# Substitutions in a minibinder against an HD family phosphohydrolase

The target was an HD family phosphohydrolase from Bacillota, possibly a single domain of the full protein.

Target sequence: MLPTNGAVIAAMADYNRGDAPRINHALKVYAYAKSIGEQEGLLEKEQAILETAAILHDIGIHESERKYGSADGRYQQIEGPDIAETLLHGLGCKDKDAIDRIRFLIAHHHTYTDVDGLDYRILIEADFLVNLDESPSMRRSSEEILRNHFQTGAGVRFWKALFQL

Starting sequence of the 90-residue minibinder: MLTKEQKKAKVKKAIAKLEGLTEEEKAEALALFSNLFDDPAAAAKKHGLTEKEAQNILNSLNPAIDSPEGITPLDILQALADYDRKQAQR

Folding the sequences together gives this model.
């Protein structure tokens, strides 16, 4: 059984202490992922896994910066999964199958090919929605990103609400 | 090991494939990354970054260039997003 979202958010915020932009980015991605997953009809366990993965998806950033001098997604995908598992264990989670899926989602959240499930697709979409709003440079390519990376009806509706005039 | 000029050429090719940027915006992106390859400390001053921030962006570009696929248009957008975030935190 996964910890509550509130407990996971608090653990994420403590881990990212002093990095308000990272904490707020994770909260926004979580909110979009939760909404898209509910609208797309994910099953209860898939929805809980997606929500937890969204809260924790960037948890590898600080370790990546420390080890490699870079927060590049390739490094985050290497460092994030073990950190997420440690945080979930610290919250009393013993659900190995859920933790394995959360680790997988974190390990692939910057890998846009071979997307193997709706939970993975939704995480990608939620992350792009926030990144597009945060970055003027990326926003200029928002239609290209919509075309290449958005597949859910709910994700497309959010893209339109945020970026379409 | 790729030379600075070879890295610039690969980045220029990836930038050229971006559909959402004007030619002026592409030229600005190329200037930013070219300056980072040439001299990260000088690039930091010119582009309003700390030296640590400039080195961080450069450290992101090198693994993308070295990847099996080479640097892609999406890699360029991710590096520009990192630059934008660093600017917003000032």
């Amino acid at each position: 059984m996964l910890p509550t979202n509130g407990a996971v958010i608090a653990a994420m915020a403590d881990y990212n202490r002093g990095d308000a932009p990272r904490i707020n980015h994770a909260l926004k991605v979580y909110a979009y992922a939760k909404s898209i997953g509910e609208q797309e009809g994910l099953l209860e366990k898939e929805q809980a896994i997606l929500e937890t993965a969204a809260i924790l998806h960037d948890i590898g950033i600080h370790e990546s910066e420390r080890k490699y001098g870079s927060a590049d997604g390739r490094y985050q995908q290497i460092e994030g999964p073990d950190i997420a598992e440690t945080l979930l264990h610290g919250l009393g989670c013993k659900d190995k199958d859920a933790i394995d899926r959360i680790r997988f989602l974190i390990a692939h959240h910057h890998t846009y090919t071979d997307v193997d499930g709706l939970d993975y697709r939704i995480l990608i979409e939620a992350d792009f929605l926030v990144n597009l709003d945060e970055s003027p440079s990326m926003r200029r390519s928002s239609e290209e990103i919509l075309r290449n990376h958005f597949q859910t009806g709910a994700g497309v509706r959010f893209w339109k609400a945020l970026f379409q005039l | 090991m790729l030379t600075k000029e070879q890295k610039k050429a690969k980045v220029k090719k990836a930038i050229a494939k971006l559909e959402g940027l004007t030619e002026e915006e592409k030229a600005e992106a190329l200037a930013l990354f070219s300056n980072l390859f040439d001299d990260p400390a000088a690039a930091a001053k010119k582009h309003g970054l700390t030296e640590k921030e400039a080195q961080n962006i450069l450290n992101s570009l090198n693994p993308a260039i070295d990847s099996p696929e080479g640097i892609t248009p999406l890699d360029i957008l991710q590096a520009l997003a990192d630059y934008d975030r660093k600017q917003a935190q000032r």

Much of the site lay along the target's residues 128 to 149, where a mostly helical surface presented polar S135 and S137, greasy F128 and M138, and charged E134, R140 and E144. Nearby were the target's Y112 and its segment from E65 to Y75, which included a loop at G69 and S70. The binder faced this surface with helices 4 and 5, part of helix 2 and the loop around its positions 18 to 21.

Every structure here was computed, and each effect on binding is a prediction from the modelled interface rather than a measurement. Each mutant was built from and compared with the parent sequence, meaning the best design up to that point. All substitutions were in the binder.

## A81S

A81, in helix 5, lightly brushed the target's S135 and M138. When A81S was introduced, the predicted complex was about as tight as before, and the parent sequence stayed. Serine made the same faint contacts, its hydroxyl apparently finding no partner.

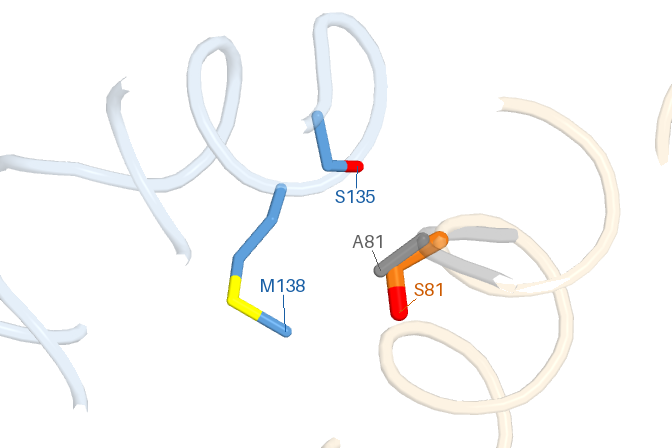
A81S beside the target's S135 and M138, with the old side chain in gray, the new one in orange and target residues in blue. In every panel, a dashed line is a polar contact in that particular model; the text counts only contacts that most of the models share.

## E25Q

E25, in helix 2, lay against the target's R140 and formed a salt bridge with it. With E25Q, the binder's predicted affinity rose, and this mutant became the parent sequence.

Glutamine, a neutral residue of similar shape, still rested against R140 without the salt bridge. Elsewhere, the binder's N59 gained a hydrogen bond to the target's Y68 backbone, while its S60 lost one to S70. These contacts do not clearly explain the gain, though exposed salt bridges are often worth little because water competes for both charges.

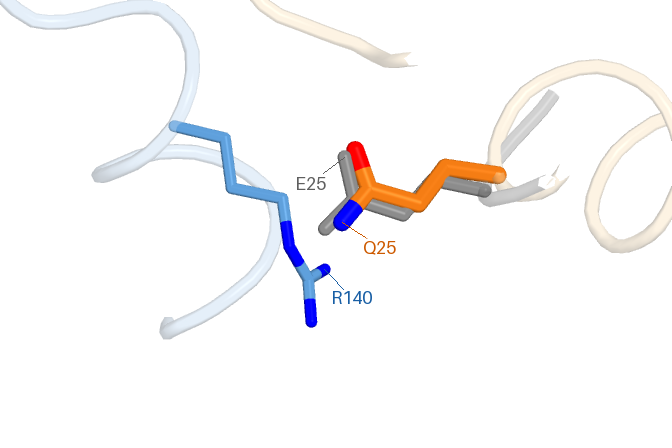
E25Q with the target's R140.

## N56R

N56, in helix 4, hydrogen-bonded to the backbone of the target's G69. For the N56R variant, predicted binding deteriorated sharply, and the substitution was dropped.

Arginine only grazed the target's E65, G69 and S70, forming no salt bridge with the glutamate. The binder's N59 also lost its bond to Y68. A long, charged side chain may be hard to accommodate so close to this loop.

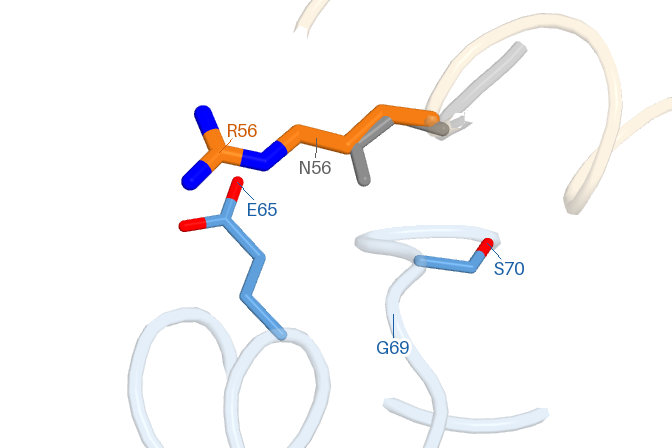
N56R near the target's E65, G69 and S70.

## N59K/L80N

N59, in helix 4, sat against the target's G69 and hydrogen-bonded to the Y68 and G69 backbones. L80, in helix 5, leaned on the target's S137. When both were replaced, the modelled complex was far weaker, and the pair was discarded.

The mutant could not be placed reliably on the target. Lysine lacks the short amide that reached the loop, and asparagine offers less nonpolar surface than leucine, so either could have been responsible.

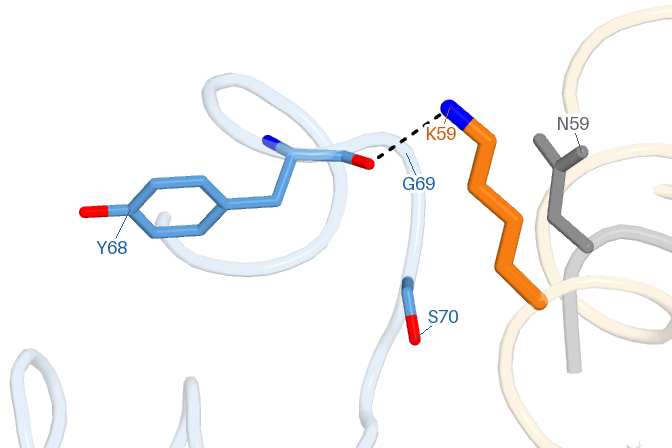
N59K with the target's Y68, G69 and S70.

## L21Y

The binder's loop residue L21 rested against the target's R140. With L21Y, predicted affinity climbed steeply, and the substitution joined E25Q in the parent sequence.

Tyrosine kept the R140 contact and added a hydrogen bond to the target's S137 backbone. The backbone of the binder's E19 gained a bond to S141, although N59 lost its bond to Y68. Tyrosine probably suited this spot because a flat aromatic ring sits well against arginine while its hydroxyl can reach a polar partner.

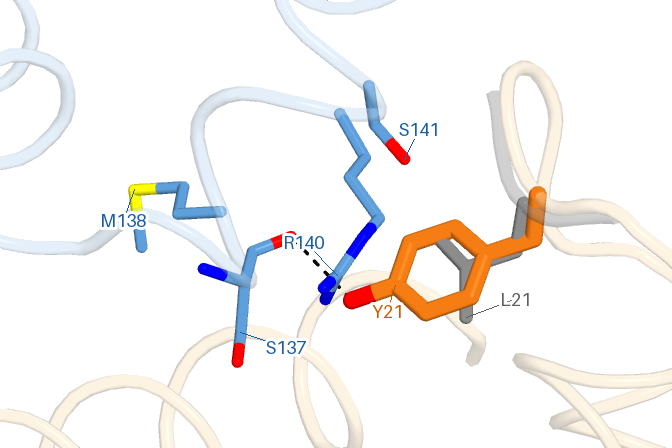
L21Y among the target's S137, M138, R140 and S141.

## N56S

In the new parent sequence, N56 only skimmed the target's G69 and S70. For the N56S variant, predicted binding persisted essentially unchanged, so asparagine stayed.

Serine hydrogen-bonded to the target's E65 and G69 backbone. The binder's K86 gained a salt bridge with E65, while its R85 lost a hydrogen bond to N131. The extra polar contacts brought no net benefit, but the position appeared to accept a small side chain much more readily than arginine.

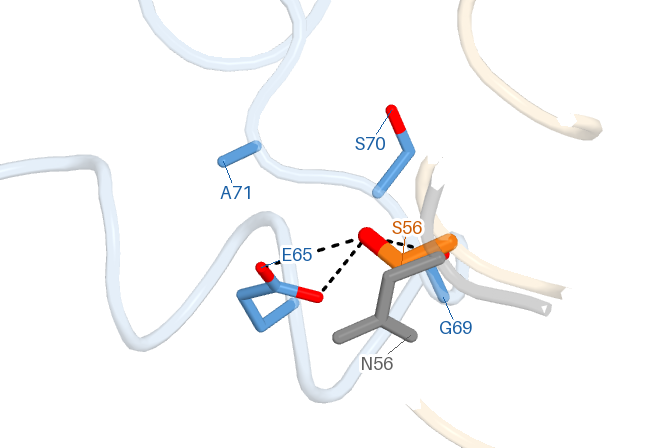
N56S with the target's E65, G69, S70 and A71.

## N56S/A81S

This mutant combined two serines, replacing N56 at the fringe of the target's G69 and S70, and A81 at the fringe of S135 and M138. When they were introduced together, the computed complex was much the same, and neither was kept.

S56 bonded to the target's G69 backbone, and S81 remained in marginal contact. Substitutions that had been neutral separately were also neutral together.

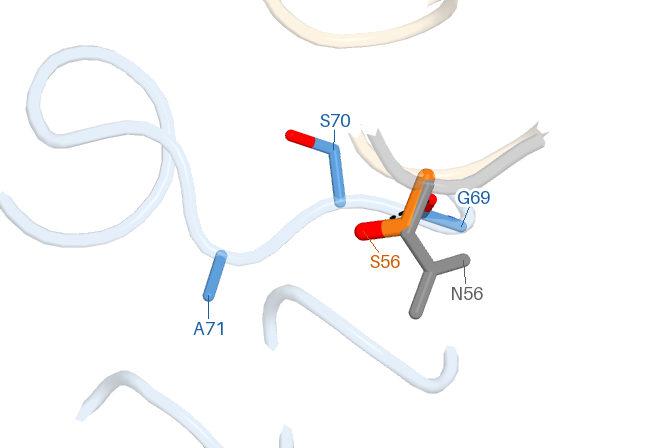
N56S, from the N56S/A81S mutant, beside the target's G69, S70 and A71.

## G20Q/D84L

The binder's loop residue G20 made glancing contact with the target's R140. D84, in helix 5, nestled against S135 and P136 and hydrogen-bonded to S135 and to both the side chain and backbone of S137. With G20Q/D84L, predicted affinity fell drastically, and the parent sequence was retained.

No dependable binding arrangement emerged. Leucine cannot accept hydrogen bonds as a carboxylate does, which makes D84L a natural suspect. However, replacing glycine can also strain a loop, and neither substitution was tested alone.

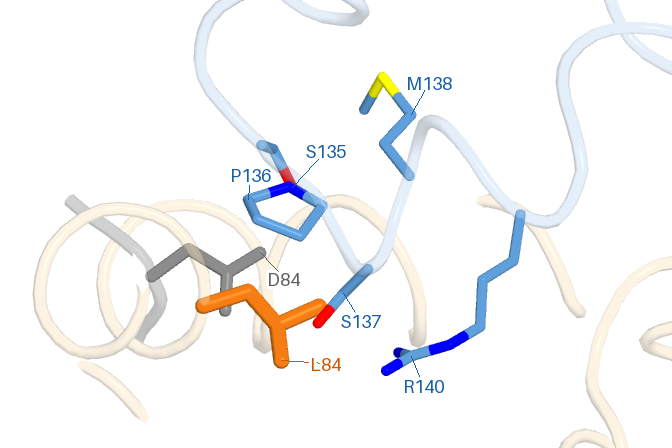
D84L, with the variant laid onto the earlier design's pose, beside the target's S135, P136, S137, M138 and R140.

## E19Q

The binder's loop residue E19 made backbone hydrogen bonds to the target's S141 and E144. Its side chain formed a salt bridge with R147 but also lay against the like-charged E144. For the E19Q variant, predicted binding stayed about level, and the substitution was not adopted.

Glutamine kept the S141 bond and the packing against E144, but lost the backbone bond to E144 and met R147 with a hydrogen bond. The binder's Q89 also came to rest on the target's P21. Removing the charge probably relieved a repulsion and gave up an attraction in similar measure.

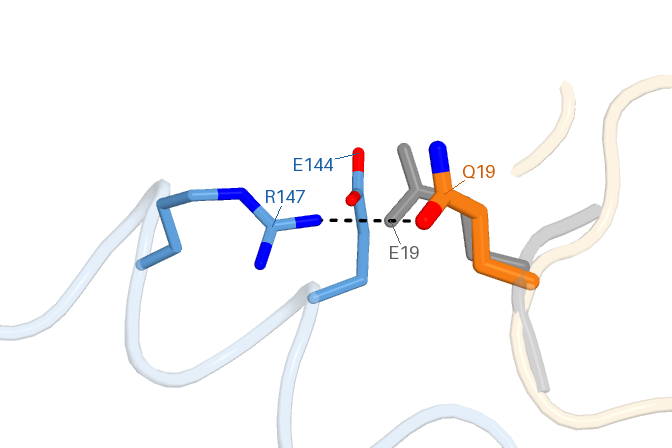
E19Q with the target's E144 and R147.

## Y21K

The binder's Y21 lay against the target's R140 and bonded to the S137 backbone. When Y21K was introduced, the predicted complex was much weaker, so tyrosine remained.

The mutant had no well-defined position on the target. Lysine probably put a positive charge beside R140 while removing the ring. Because leucine had supported a defined interface here, charge repulsion is a plausible part of the explanation.

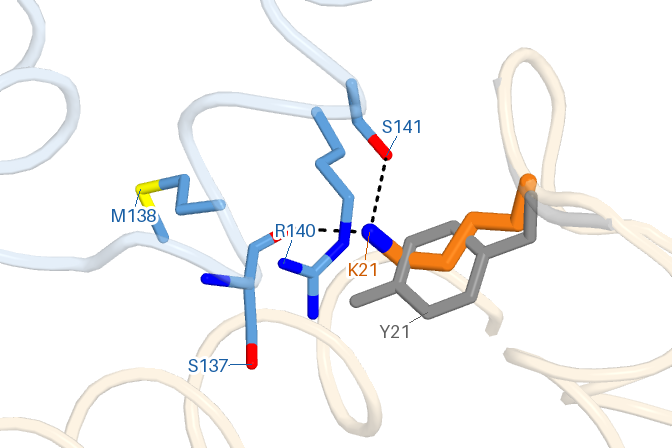
Y21K with the target's S137, M138, R140 and S141.

## E19L/L80H

E19 contacted the target's S141, E144 and R147, while L80 sat against S137. With E19L/L80H, modelled affinity dropped a long way, and both substitutions were set aside.

L19 kept only a light touch on E144 and R147, without the backbone bonds. H80 stayed against S137 and hydrogen-bonded to it, but the binder's Y21 lost its bond to that residue's backbone. The loop may have been loosened by leucine, displaced by histidine, or both.

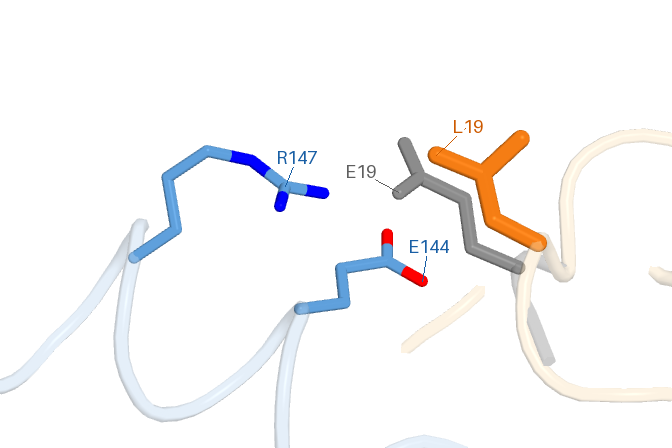
E19L, from the E19L/L80H mutant, near the target's E144 and R147.

## A64L

A64, in helix 4, was just within reach of the target's R74. For the A64L variant, predicted binding was roughly unchanged, and alanine was kept.

Leucine grazed the target's D72 instead, apparently finding no pocket to fill. The binder's P63 lost its contact with the target's Y75, and the binder's D75 lost its salt bridge with the target's R74, suggesting that neither contact was essential.

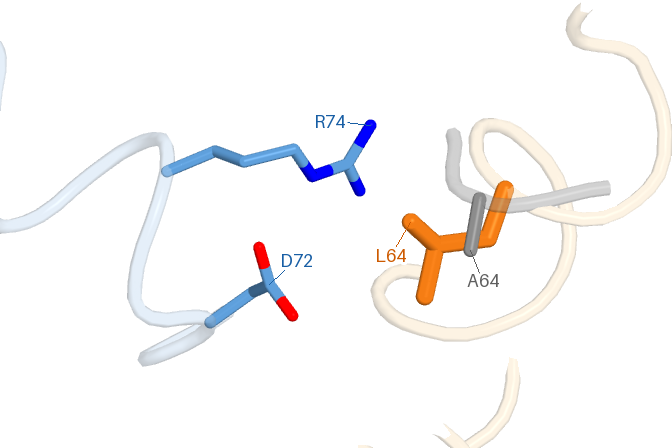
A64L beside the target's D72 and R74.

## L74T/Q78K

In helix 5, the binder's L74 was seated against the target's Y112 and F128, and Q78 hydrogen-bonded to Y112. When L74T/Q78K was introduced, the computed complex was weaker, and the pair was not carried forward.

K78 still bonded to Y112, while T74 touched Y112 but no longer reached F128. Reduced hydrophobic contact is a reasonable explanation, although the added charge at position 78 could also have contributed.

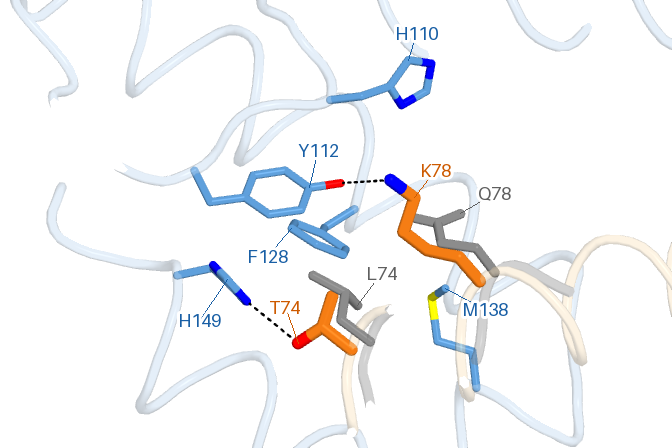
L74T/Q78K with the target's H110, Y112, F128, M138 and H149.

## E19T/P63A

E19 lay against the target's E144, paired with R147 and made backbone bonds to S141 and E144. P63, in helix 4, rested on the target's Y75. With E19T/P63A, predicted affinity rose, and both substitutions entered the parent sequence.

T19 retained the S141 backbone bond and the packing against E144, losing the other interactions along with the charge repulsion. A63 still touched Y75. Charge removal alone seems insufficient as an explanation, since E19Q had been neutral. Threonine's compact shape may have suited the loop, or alanine may have made helix 4 more regular than proline allowed, but their contributions could not be separated.

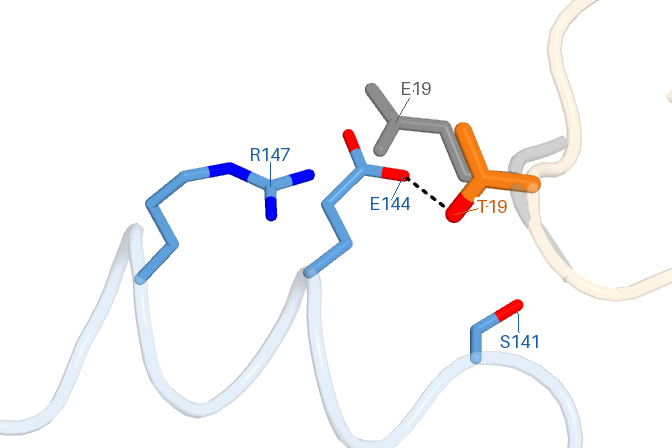
E19T, from the E19T/P63A mutant, with the target's S141, E144 and R147.

## N56S on the E19T/P63A background

N56 now made faint contact with the target's E65, G69 and S70. For this N56S variant, predicted binding again held about steady, and the parent sequence stood. Serine hydrogen-bonded to E65, but as before, a new bond at this position brought no clear advantage.

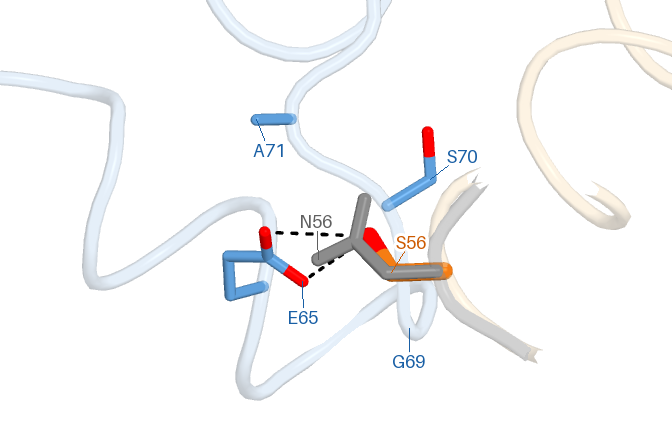
N56S beside the target's E65, G69, S70 and A71.

## Y21W/D84S

The binder's Y21 contacted the target's R140 and S137 backbone, while D84 engaged S135, P136 and S137. When Y21W/D84S was introduced, the predicted complex was weaker, and neither substitution was retained.

Tryptophan lay against S137 and R140 and hydrogen-bonded to S141 instead of the S137 backbone. S84 made no lasting contact with the target. The binder's L77 lost its contact with S141, and R85 lost its salt bridge with E134. Elsewhere, the binder's N56 settled against G69, and K86 paired with the target's E65, which also came close to the binder's like-charged D82. Losing the aspartate's bonds may have been the main cost, though the bulkier ring could also have shifted the binder.

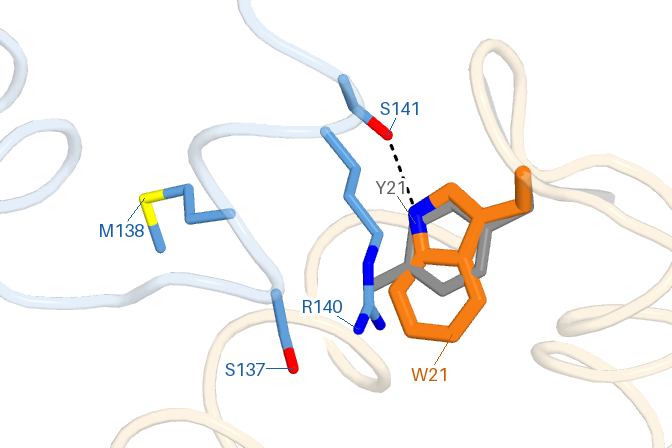
Y21W, from the Y21W/D84S mutant, among the target's S137, M138, R140 and S141.

## L18Y

The binder's loop residue L18 only brushed the target's S141. With L18Y, predicted affinity fell, and leucine stayed.

Tyrosine made slight contact with S141 and E144, while the neighboring T19 lost both its bond to S141 and its packing against E144. The larger ring probably pushed the loop out of position without adding a useful contact.

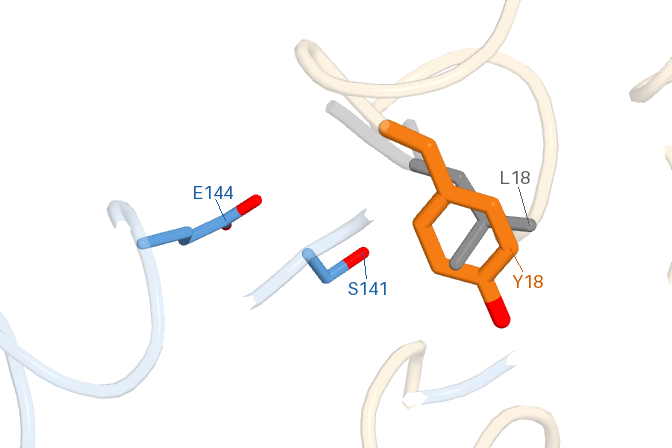
L18Y near the target's S141 and E144.

## The resulting design

The best design carried E19T/L21Y/E25Q/P63A. It was predicted to bind far better than the starting sequence, with a confidently modelled interface.

Final sequence: MLTKEQKKAKVKKAIAKLTGYTEEQKAEALALFSNLFDDPAAAAKKHGLTEKEAQNILNSLNAAIDSPEGITPLDILQALADYDRKQAQR

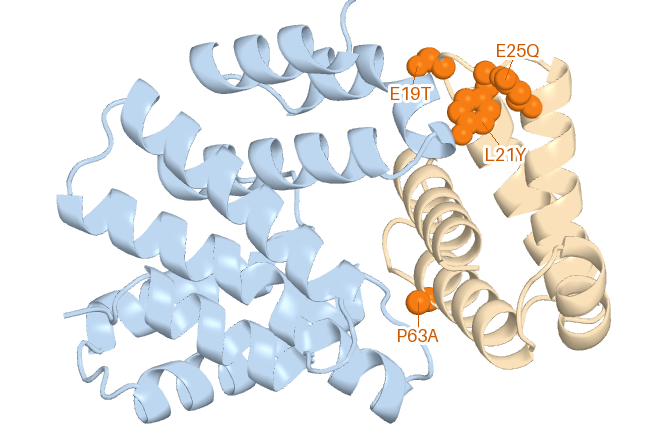
The whole final complex, with the target in pale blue, the binder in pale orange and the side chains that differ from the start as orange spheres.

## What this target wants from a binder

The predictions favor a binder that closely covers the target's S135 to E144 stretch. The clearest preference was for tyrosine at binder position 21, lying against R140 and bonding to the S137 backbone. Nearby, neutral glutamine was preferred to glutamate at 25. Threonine at 19, with its backbone bonded to S141, was favored together with alanine at 63.

Along binder helix 5, the models support keeping aspartate at 84 for the target's S135 and S137, leucine at 74 for Y112 and F128, glutamine at 78 for Y112, and leucine at 80 against S137. In helix 4, they support asparagine at 59 for the G69 backbone. These positions were changed only in double mutants, so their individual importance is less certain. The binder's L77, against M138 and S141, and R85, paired with E134, also formed part of the interface but were never varied.

Binder positions 56 and 81 tolerated serine, and 64 tolerated leucine, without predicted gain. The predictions argue against lysine at 21, arginine at 56 and a bulky ring at 18, and against changes that pull the binder's loop away from the target's S137 and S141.